The target is a Tetratrico peptide repeat group 5 domain-containing protein from Vibrio.

Target sequence: MFGLAASTYRSLGMYSEALIYFEQTLNEYPSSIEVQPFYAMCLYNLGRHKEATSLLLKLLVSTTNSDAINEYQRAISLYAQDLDKTW

Starting antibody Fv, with heavy (HC) and light (LC) chains each numbered sequentially: VH: EVQLVESGGGVVQPGGSLRLSCVASGFTFSKYDFNWVRQAPGKGLEWVAFVLRGSGKKYYAESVRGRFTISRDDSKNTVFLQMDSLRPEDTAIYYCAKAQIYFIAGKQIIVFAHWGQGTLVTVSS VL: QSALTQPASVSGSPGQSITISCTGTTSDVGRLNYLSWYQQHPGKAPKAIIFDVTKRLSGISNRFSGSKFGNTASLTISGLQAEDEADYYCAAEAGLFTWLFGGGTKVTVL

All structures and binding effects described here are predicted by computation, and none was measured experimentally.

What does LC Gly95Ala do to the starting design? This CDR-L3 glycine only grazes target Ser77, Leu78 and Gln81.

Result: The variant ranks better and becomes the parent sequence. Ala95 packs against target Ser77 and Leu78, and neighboring LC Leu96 gains a backbone-to-backbone hydrogen bond with Ser77. The added methyl group probably fills a small gap against the helix and steadies the loop.

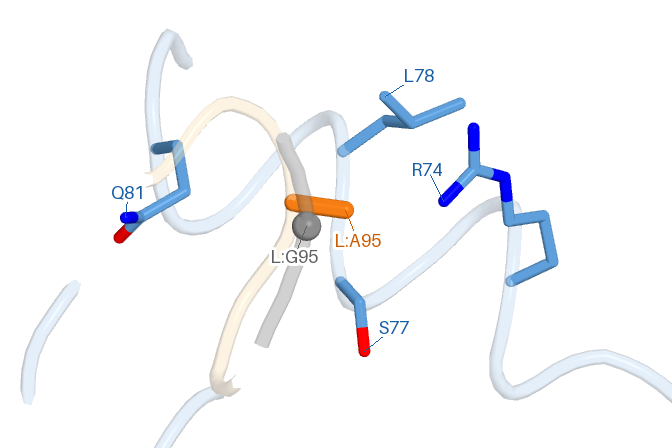
LC Gly95Ala beside target Arg74, Ser77, Leu78 and Gln81, with the old side chain gray, the new one orange and target residues blue. Only one of the repeated predictions is pictured each time, with dashes for its possible hydrogen bonds; the text goes by what most predictions agree on, which may be fewer bonds.

How does HC Ala105Phe compare with the parent sequence? In CDR-H3, Ala105 hydrogen-bonds through its backbone to target Glu23 and Arg48.

Result: The substitution is expected to reduce affinity and is dropped. Both bonds survive, and the ring finds no new partner. The contacts do not explain the decline, though hydrophobic bulk may be unwelcome beside two charged residues.

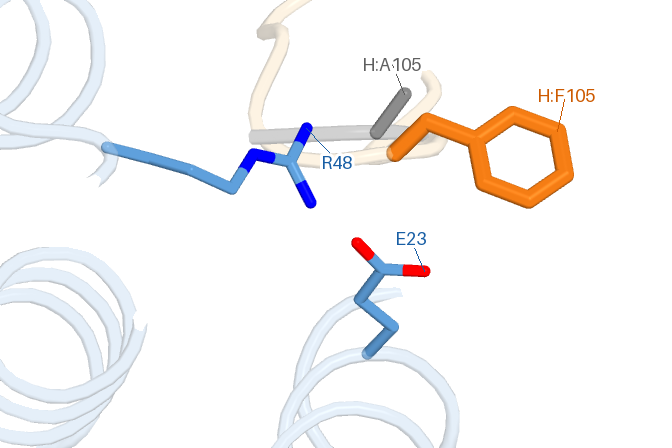
HC Ala105Phe with target Glu23 and Arg48.

What follows from HC Leu52Thr + HC Ile104Thr? Leu52 in CDR-H2 rests against target Ser62, while Ile104 in CDR-H3 brushes target Glu23 and Tyr39.

Result: The variant ranks about level with the parent sequence, which is retained. Thr52 has no stable contact, Thr104 remains marginal, and HC Lys57 loses its hydrogen bond to the target Val61 backbone. The lost contacts seem to matter little, unless the substitutions offset each other.

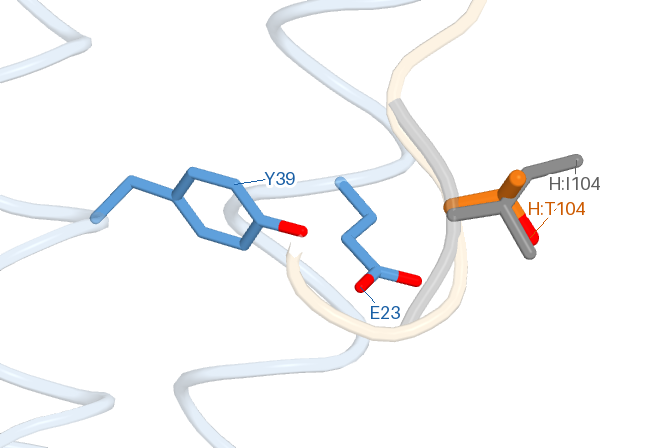
HC Ile104Thr with target Glu23 and Tyr39.

How does HC Ser30Val + LC Leu96Ile fare? Ser30 in CDR-H1 hardly reaches target Ser31. Leu96 in CDR-L3 packs against target Lys58, Val61 and Ser77, with a backbone bond to Ser77.

Result: The pair is inferior by the score and is not kept. Val30 stays peripheral. Ile96 trades Val61 and the backbone bond for target Ala80 and Gln81, and LC Ala95 loses its packing. Isoleucine branches close to the backbone and may displace the loop, although its effect cannot be separated from that of Val30.

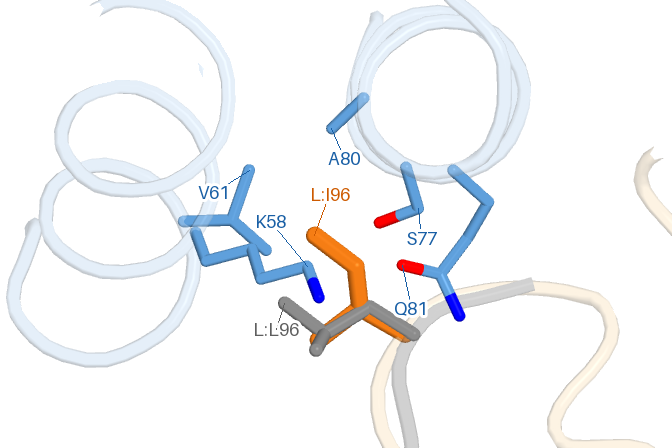
LC Leu96Ile with target Lys58, Val61, Ser77, Ala80 and Gln81.

What is the effect of LC Tyr34Leu? This CDR-L1 tyrosine hydrogen-bonds to target Lys58 and lies against target Gln81.

Result: The variant comes out far behind in the prediction and is discarded. Leucine scarcely reaches either partner. LC Asn33 and LC Glu93 also lose hydrogen bonds to Gln81, and LC Ala95 comes away from target Ser77. Tyrosine's reach and polar tip apparently support a whole network of contacts.

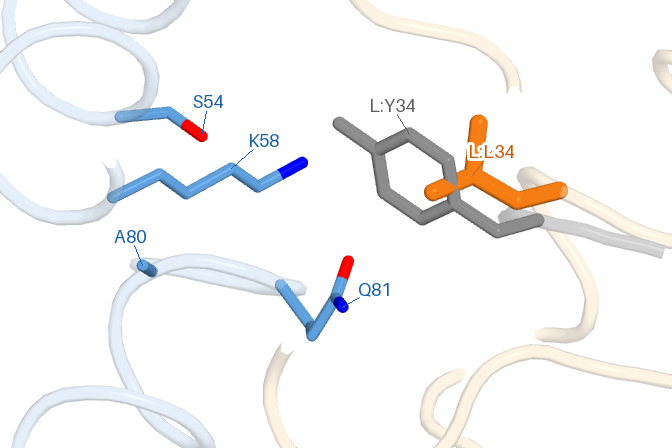
LC Tyr34Leu with target Ser54, Lys58, Ala80 and Gln81.

Where does HC Arg53Met rank? Arg53 in CDR-H2 donates a hydrogen bond to the backbone of Pro30, in a target loop.

Result: It ranks worse, so the parent sequence stands. Methionine packs against target Ser31 in place of that bond, and LC Ala94 gains a backbone bond to target Gln81. A polar side chain may suit this spot better, but the contacts alone do not establish the cause.

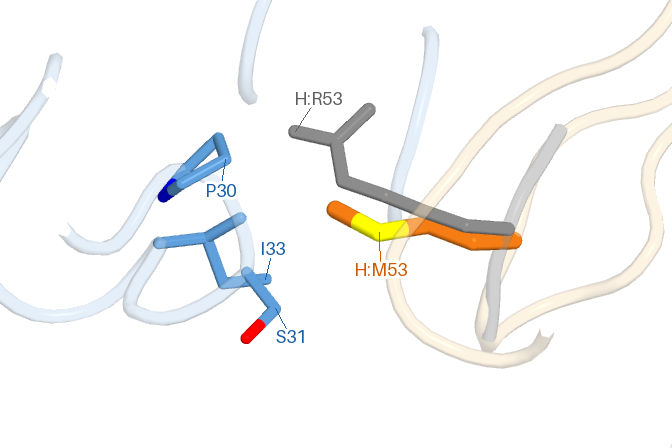
HC Arg53Met with target Pro30, Ser31 and Ile33.

What happens with LC Arg31Ile + LC Ala94Pro? Arg31 in CDR-L1 forms a salt bridge with target Asp82 and a hydrogen bond to the target Asp84 backbone. Ala94 in CDR-L3 lightly touches target Leu78 and Gln81.

Result: The pair is predicted to boost binding and becomes the parent sequence. Ile31 makes no lasting contact and Pro94 remains marginal. LC Asp28 gains a salt bridge to target Lys85, while LC Ser27 loses its bond to that lysine and HC Lys57 leaves target Ser62. Proline may stiffen CDR-L3, or removing arginine may let Lys85 approach, but neither substitution is tested alone.

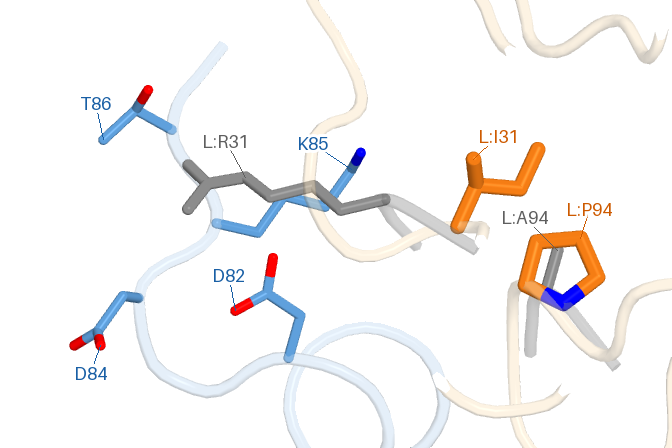
LC Arg31Ile + LC Ala94Pro with target Asp82, Asp84, Lys85 and Thr86.

How does HC Ile101Ser + LC Phe97Ile compare? Ile101 in CDR-H3 skims target Asn27, and Phe97 in CDR-L3 packs against target Ser62.

Result: The variant is far inferior by the score and is set aside. Ser101 stays marginal and Ile97 loses steady contact. Backbone bonds from HC Gly106 to target Glu23 and from HC Gln108 to target Lys58 disappear, despite gains elsewhere at target Leu55, Arg74 and Gln81. Either original side chain may help hold the loops in shape.

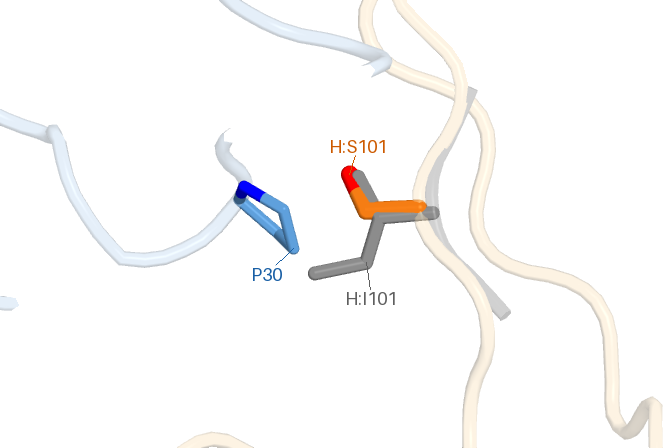
HC Ile101Ser near target Pro30.

What does LC Asp28Leu do? In the parent sequence, this CDR-L1 aspartate forms a salt bridge with Lys85 in a target loop.

Result: The substitution is predicted to diminish binding and is not adopted. Leucine has no stable partner, and HC Gln108 loses its backbone bond to target Lys58. LC Ser27 regains a backbone bond to Lys85, which seems a poor replacement for the charge pair.

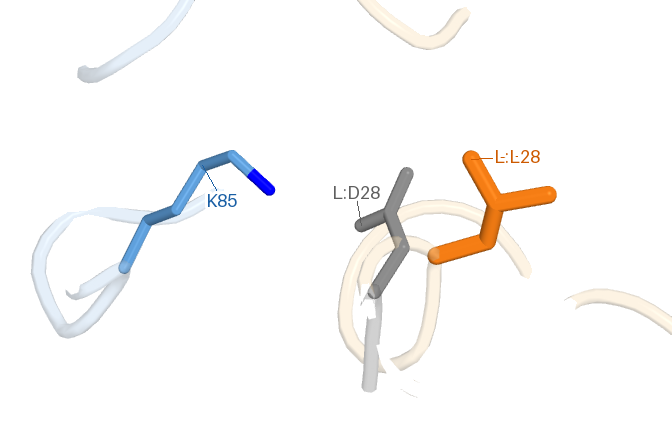
LC Asp28Leu with target Lys85.

How does HC Tyr59Gly + HC Phe103Ile fare? Tyr59 in CDR-H2 both packs against and hydrogen-bonds to target Gln73. Phe103 in CDR-H3 nestles among target Leu26, Gln36 and Tyr39, with a backbone bond to target Asn27.

Result: The variant ranks far worse, and both aromatic residues stay. Gly59 makes no steady contact, while Ile103 loses Gln36 but keeps its other partners. HC Arg53 lets go of target Pro30, and LC Leu96 picks up target Gln81. Removing two broad packing surfaces probably accounts for the decline, in unknown proportions.

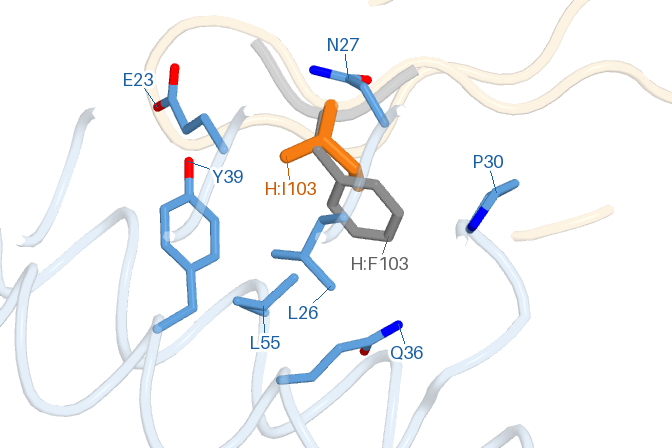
HC Phe103Ile with target Glu23, Leu26, Asn27, Pro30, Gln36, Tyr39 and Leu55.

What is the effect of HC Arg53His? The CDR-H2 arginine still hydrogen-bonds to the target Pro30 backbone in the parent sequence.

Result: Predicted binding is essentially unchanged, and arginine stays. Histidine packs against target Ser31, and HC Gln108 gains packing with target Lys58. Histidine gives up the Pro30 bond just as methionine does, so that loss alone is unlikely to explain methionine's lower rank.

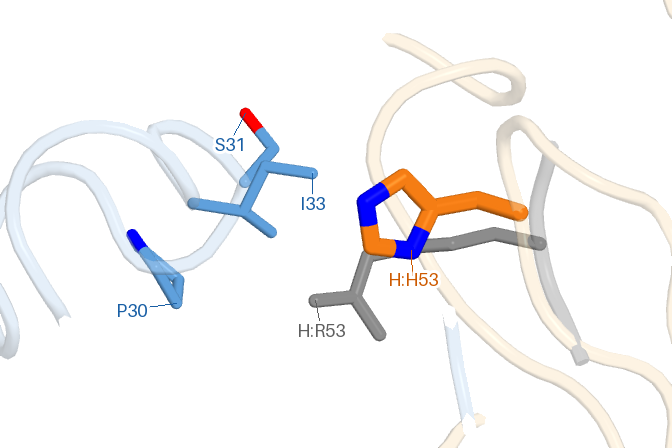
HC Arg53His with target Pro30, Ser31 and Ile33.

What follows from HC Lys31Gly + HC Gly106Ala? Lys31 in CDR-H1 only grazes target Ser31. Gly106 in CDR-H3 makes backbone hydrogen bonds to target Glu23 and Tyr39.

Result: The pair is expected to reduce affinity greatly and is dropped. Gly31 remains peripheral. Ala106 keeps both bonds and adds contact with target Leu43 and Glu51, but HC Ala105 loses its bond to target Arg48. The new contacts may reflect crowding, though the substitution at 31 could also contribute.

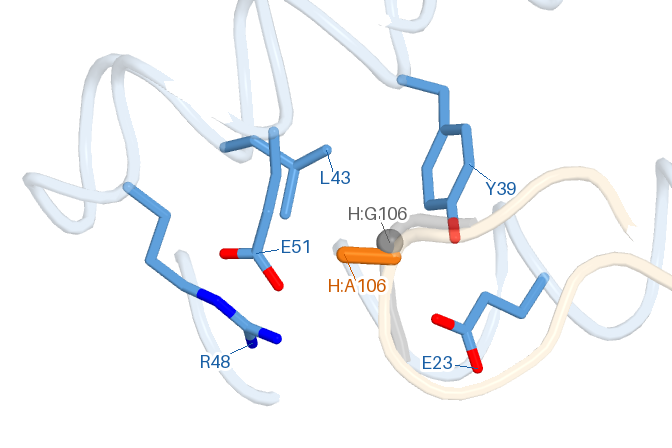
HC Gly106Ala with target Glu23, Tyr39, Leu43, Arg48 and Glu51.

Where does LC Leu96Arg rank? This CDR-L3 leucine lies against target Lys58, Val61 and Ser77 and shares a backbone bond with Ser77.

Result: It comes out far behind in the prediction, so leucine remains. Arginine keeps the backbone bond and exchanges Val61 for target Gln81, but brings a positive charge close to Lys58. HC Gln108 loses its bond to that lysine, with small gains elsewhere at target Gln36 and Ser62. Repulsion and poorer hydrophobic fit are the likely costs.

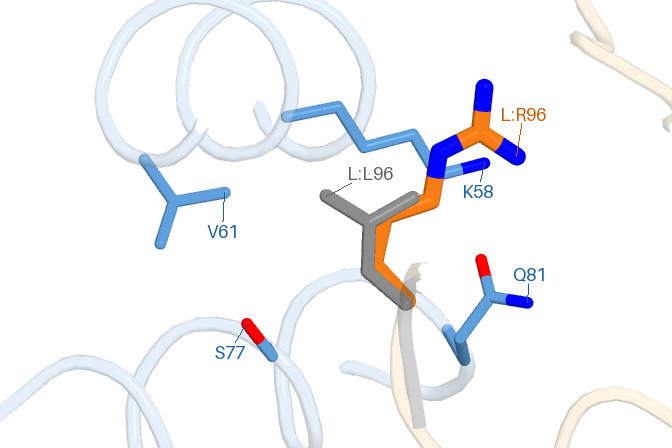
LC Leu96Arg with target Lys58, Val61, Ser77 and Gln81.

What happens with HC Gly106Leu alone? The glycine's contacts are its backbone bonds from CDR-H3 to target Glu23 and Tyr39.

Result: The variant ranks far worse and is discarded. The prediction cannot place it on the target with confidence, so its contacts are unknown. Taken with the alanine variant, this suggests that position 106 has no room for a side chain, or needs a backbone shape that favors glycine.

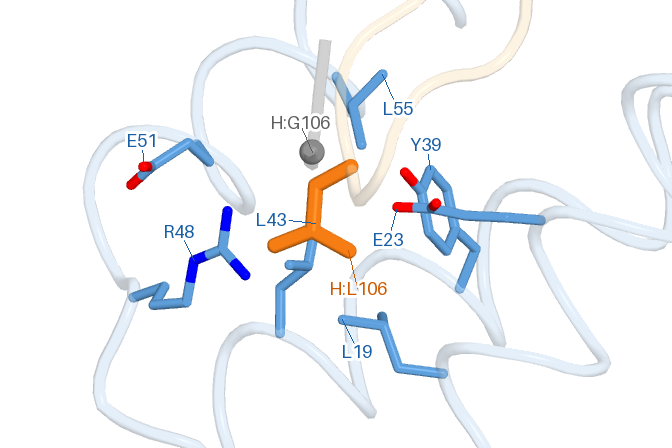
HC Gly106Leu laid onto the parent sequence's pose, with target Leu19, Glu23, Tyr39, Leu43, Arg48, Glu51 and Leu55.

How does HC Ala105Gly + HC Phe112Leu compare? Both sit in CDR-H3, where Ala105 makes backbone bonds to target Glu23 and Arg48 and Phe112 has no regular target contact.

Result: The pair is superior by the score and becomes the parent sequence. Gly105 keeps both bonds, and Leu112 stays off the interface. HC Lys57 and HC Lys58 now engage target Gln73, and HC Tyr59 hydrogen-bonds to target Ser77. Meanwhile, HC Arg53, HC Lys57 and LC Leu96 lose contacts with target Pro30, Thr64 and Val61, respectively. A more pliable or reshaped CDR-H3 may let the antibody settle differently, but neither substitution can be credited alone.

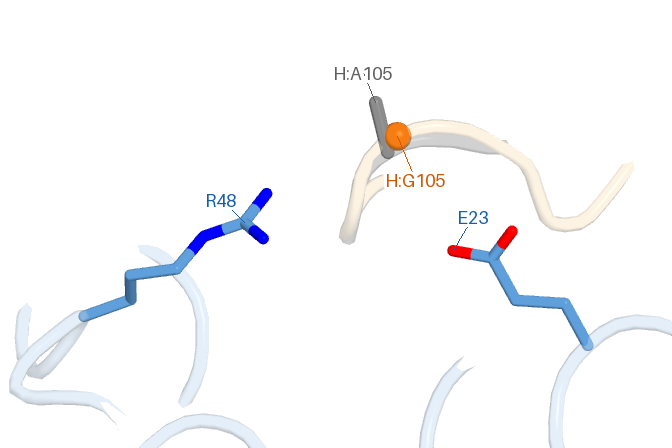
HC Ala105Gly with target Glu23 and Arg48.

What does HC Tyr59Trp + LC Tyr34Lys do? Tyr59 in CDR-H2 now packs against target Gln73 and Ser77 and hydrogen-bonds to Ser77. Tyr34 in CDR-L1 bonds to target Lys58 and rests on target Gln81.

Result: The variant is predicted to diminish binding and is not kept. Trp59 retains the hydrogen bond and Gln73 contact but loses packing with Ser77. Lys34 bonds to Gln81 while placing a like charge near target Lys58, which loses its bond with HC Gln108. Other heavy-chain contacts also shift. Repulsion is a plausible cause, though tryptophan may share responsibility.

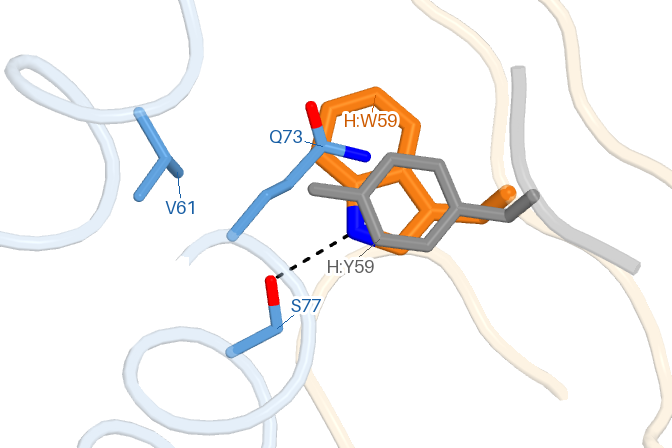
HC Tyr59Trp with target Val61, Gln73 and Ser77.

How does HC Arg53His fare in this parent sequence? The CDR-H2 arginine now only brushes target Pro30 and Ile33.

Result: The variant is about equal by the score, and arginine is retained. Histidine makes no steady contact, so this position appears to contribute little in the current pose.

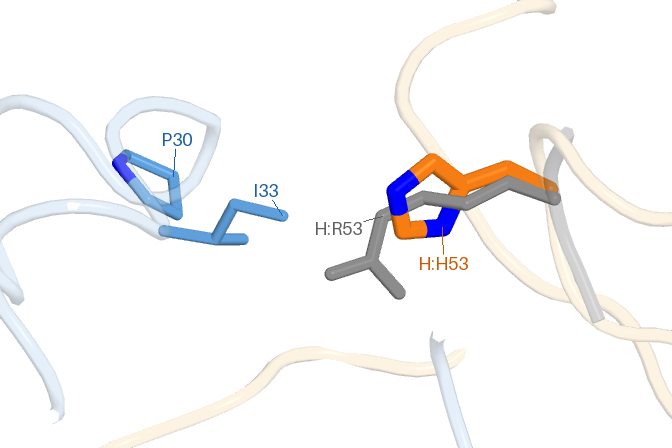
HC Arg53His with target Pro30 and Ile33.

The best design carries LC Arg31Ile + LC Ala94Pro + LC Gly95Ala + HC Ala105Gly + HC Phe112Leu. It ranks far better than the starting design, and its interface is predicted with confidence.

Final sequence: VH: EVQLVESGGGVVQPGGSLRLSCVASGFTFSKYDFNWVRQAPGKGLEWVAFVLRGSGKKYYAESVRGRFTISRDDSKNTVFLQMDSLRPEDTAIYYCAKAQIYFIGGKQIIVLAHWGQGTLVTVSS VL: QSALTQPASVSGSPGQSITISCTGTTSDVGILNYLSWYQQHPGKAPKAIIFDVTKRLSGISNRFSGSKFGNTASLTISGLQAEDEADYYCAAEPALFTWLFGGGTKVTVL

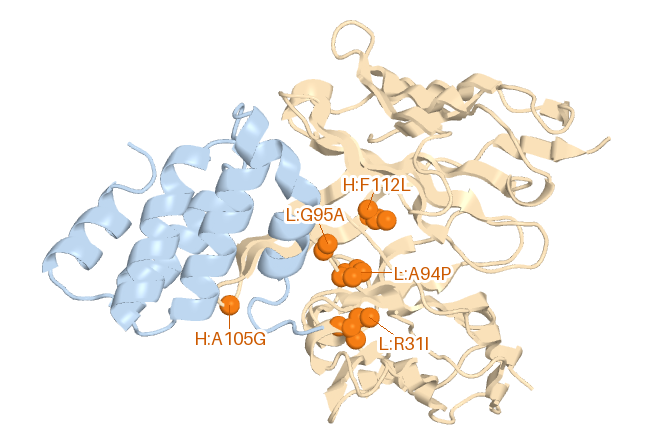
The whole final complex, with the target pale blue, the binder pale orange and side chains that differ from the start shown as orange spheres.

Against this target, the predictions favor a CDR-H3 that binds through one aromatic side chain and closely fitted backbone. HC Phe103 packs among target Leu26, Gln36, Tyr39 and Leu55, while glycines at HC 105 and 106 present backbone to target Glu23, Tyr39 and Arg48. Bulk is disfavored at both glycine positions, especially 106.

Along the target helix bearing Gln73, Ser77 and Gln81, the predictions favor a small alanine at LC 95, leucine at LC 96, and tyrosines at LC 34 and HC 59 that combine packing with hydrogen bonding. An acidic residue at LC 28 suits target Lys85, whereas HC 53 accepts either arginine or histidine. The evidence for HC 59, HC 103 and the glycine at HC 105 comes from paired substitutions and is less certain.

The features to avoid, by these predictions, are positive charge beside target Lys58, loss of the tyrosine at LC 34, and added bulk where CDR-H3 meets the target with its backbone.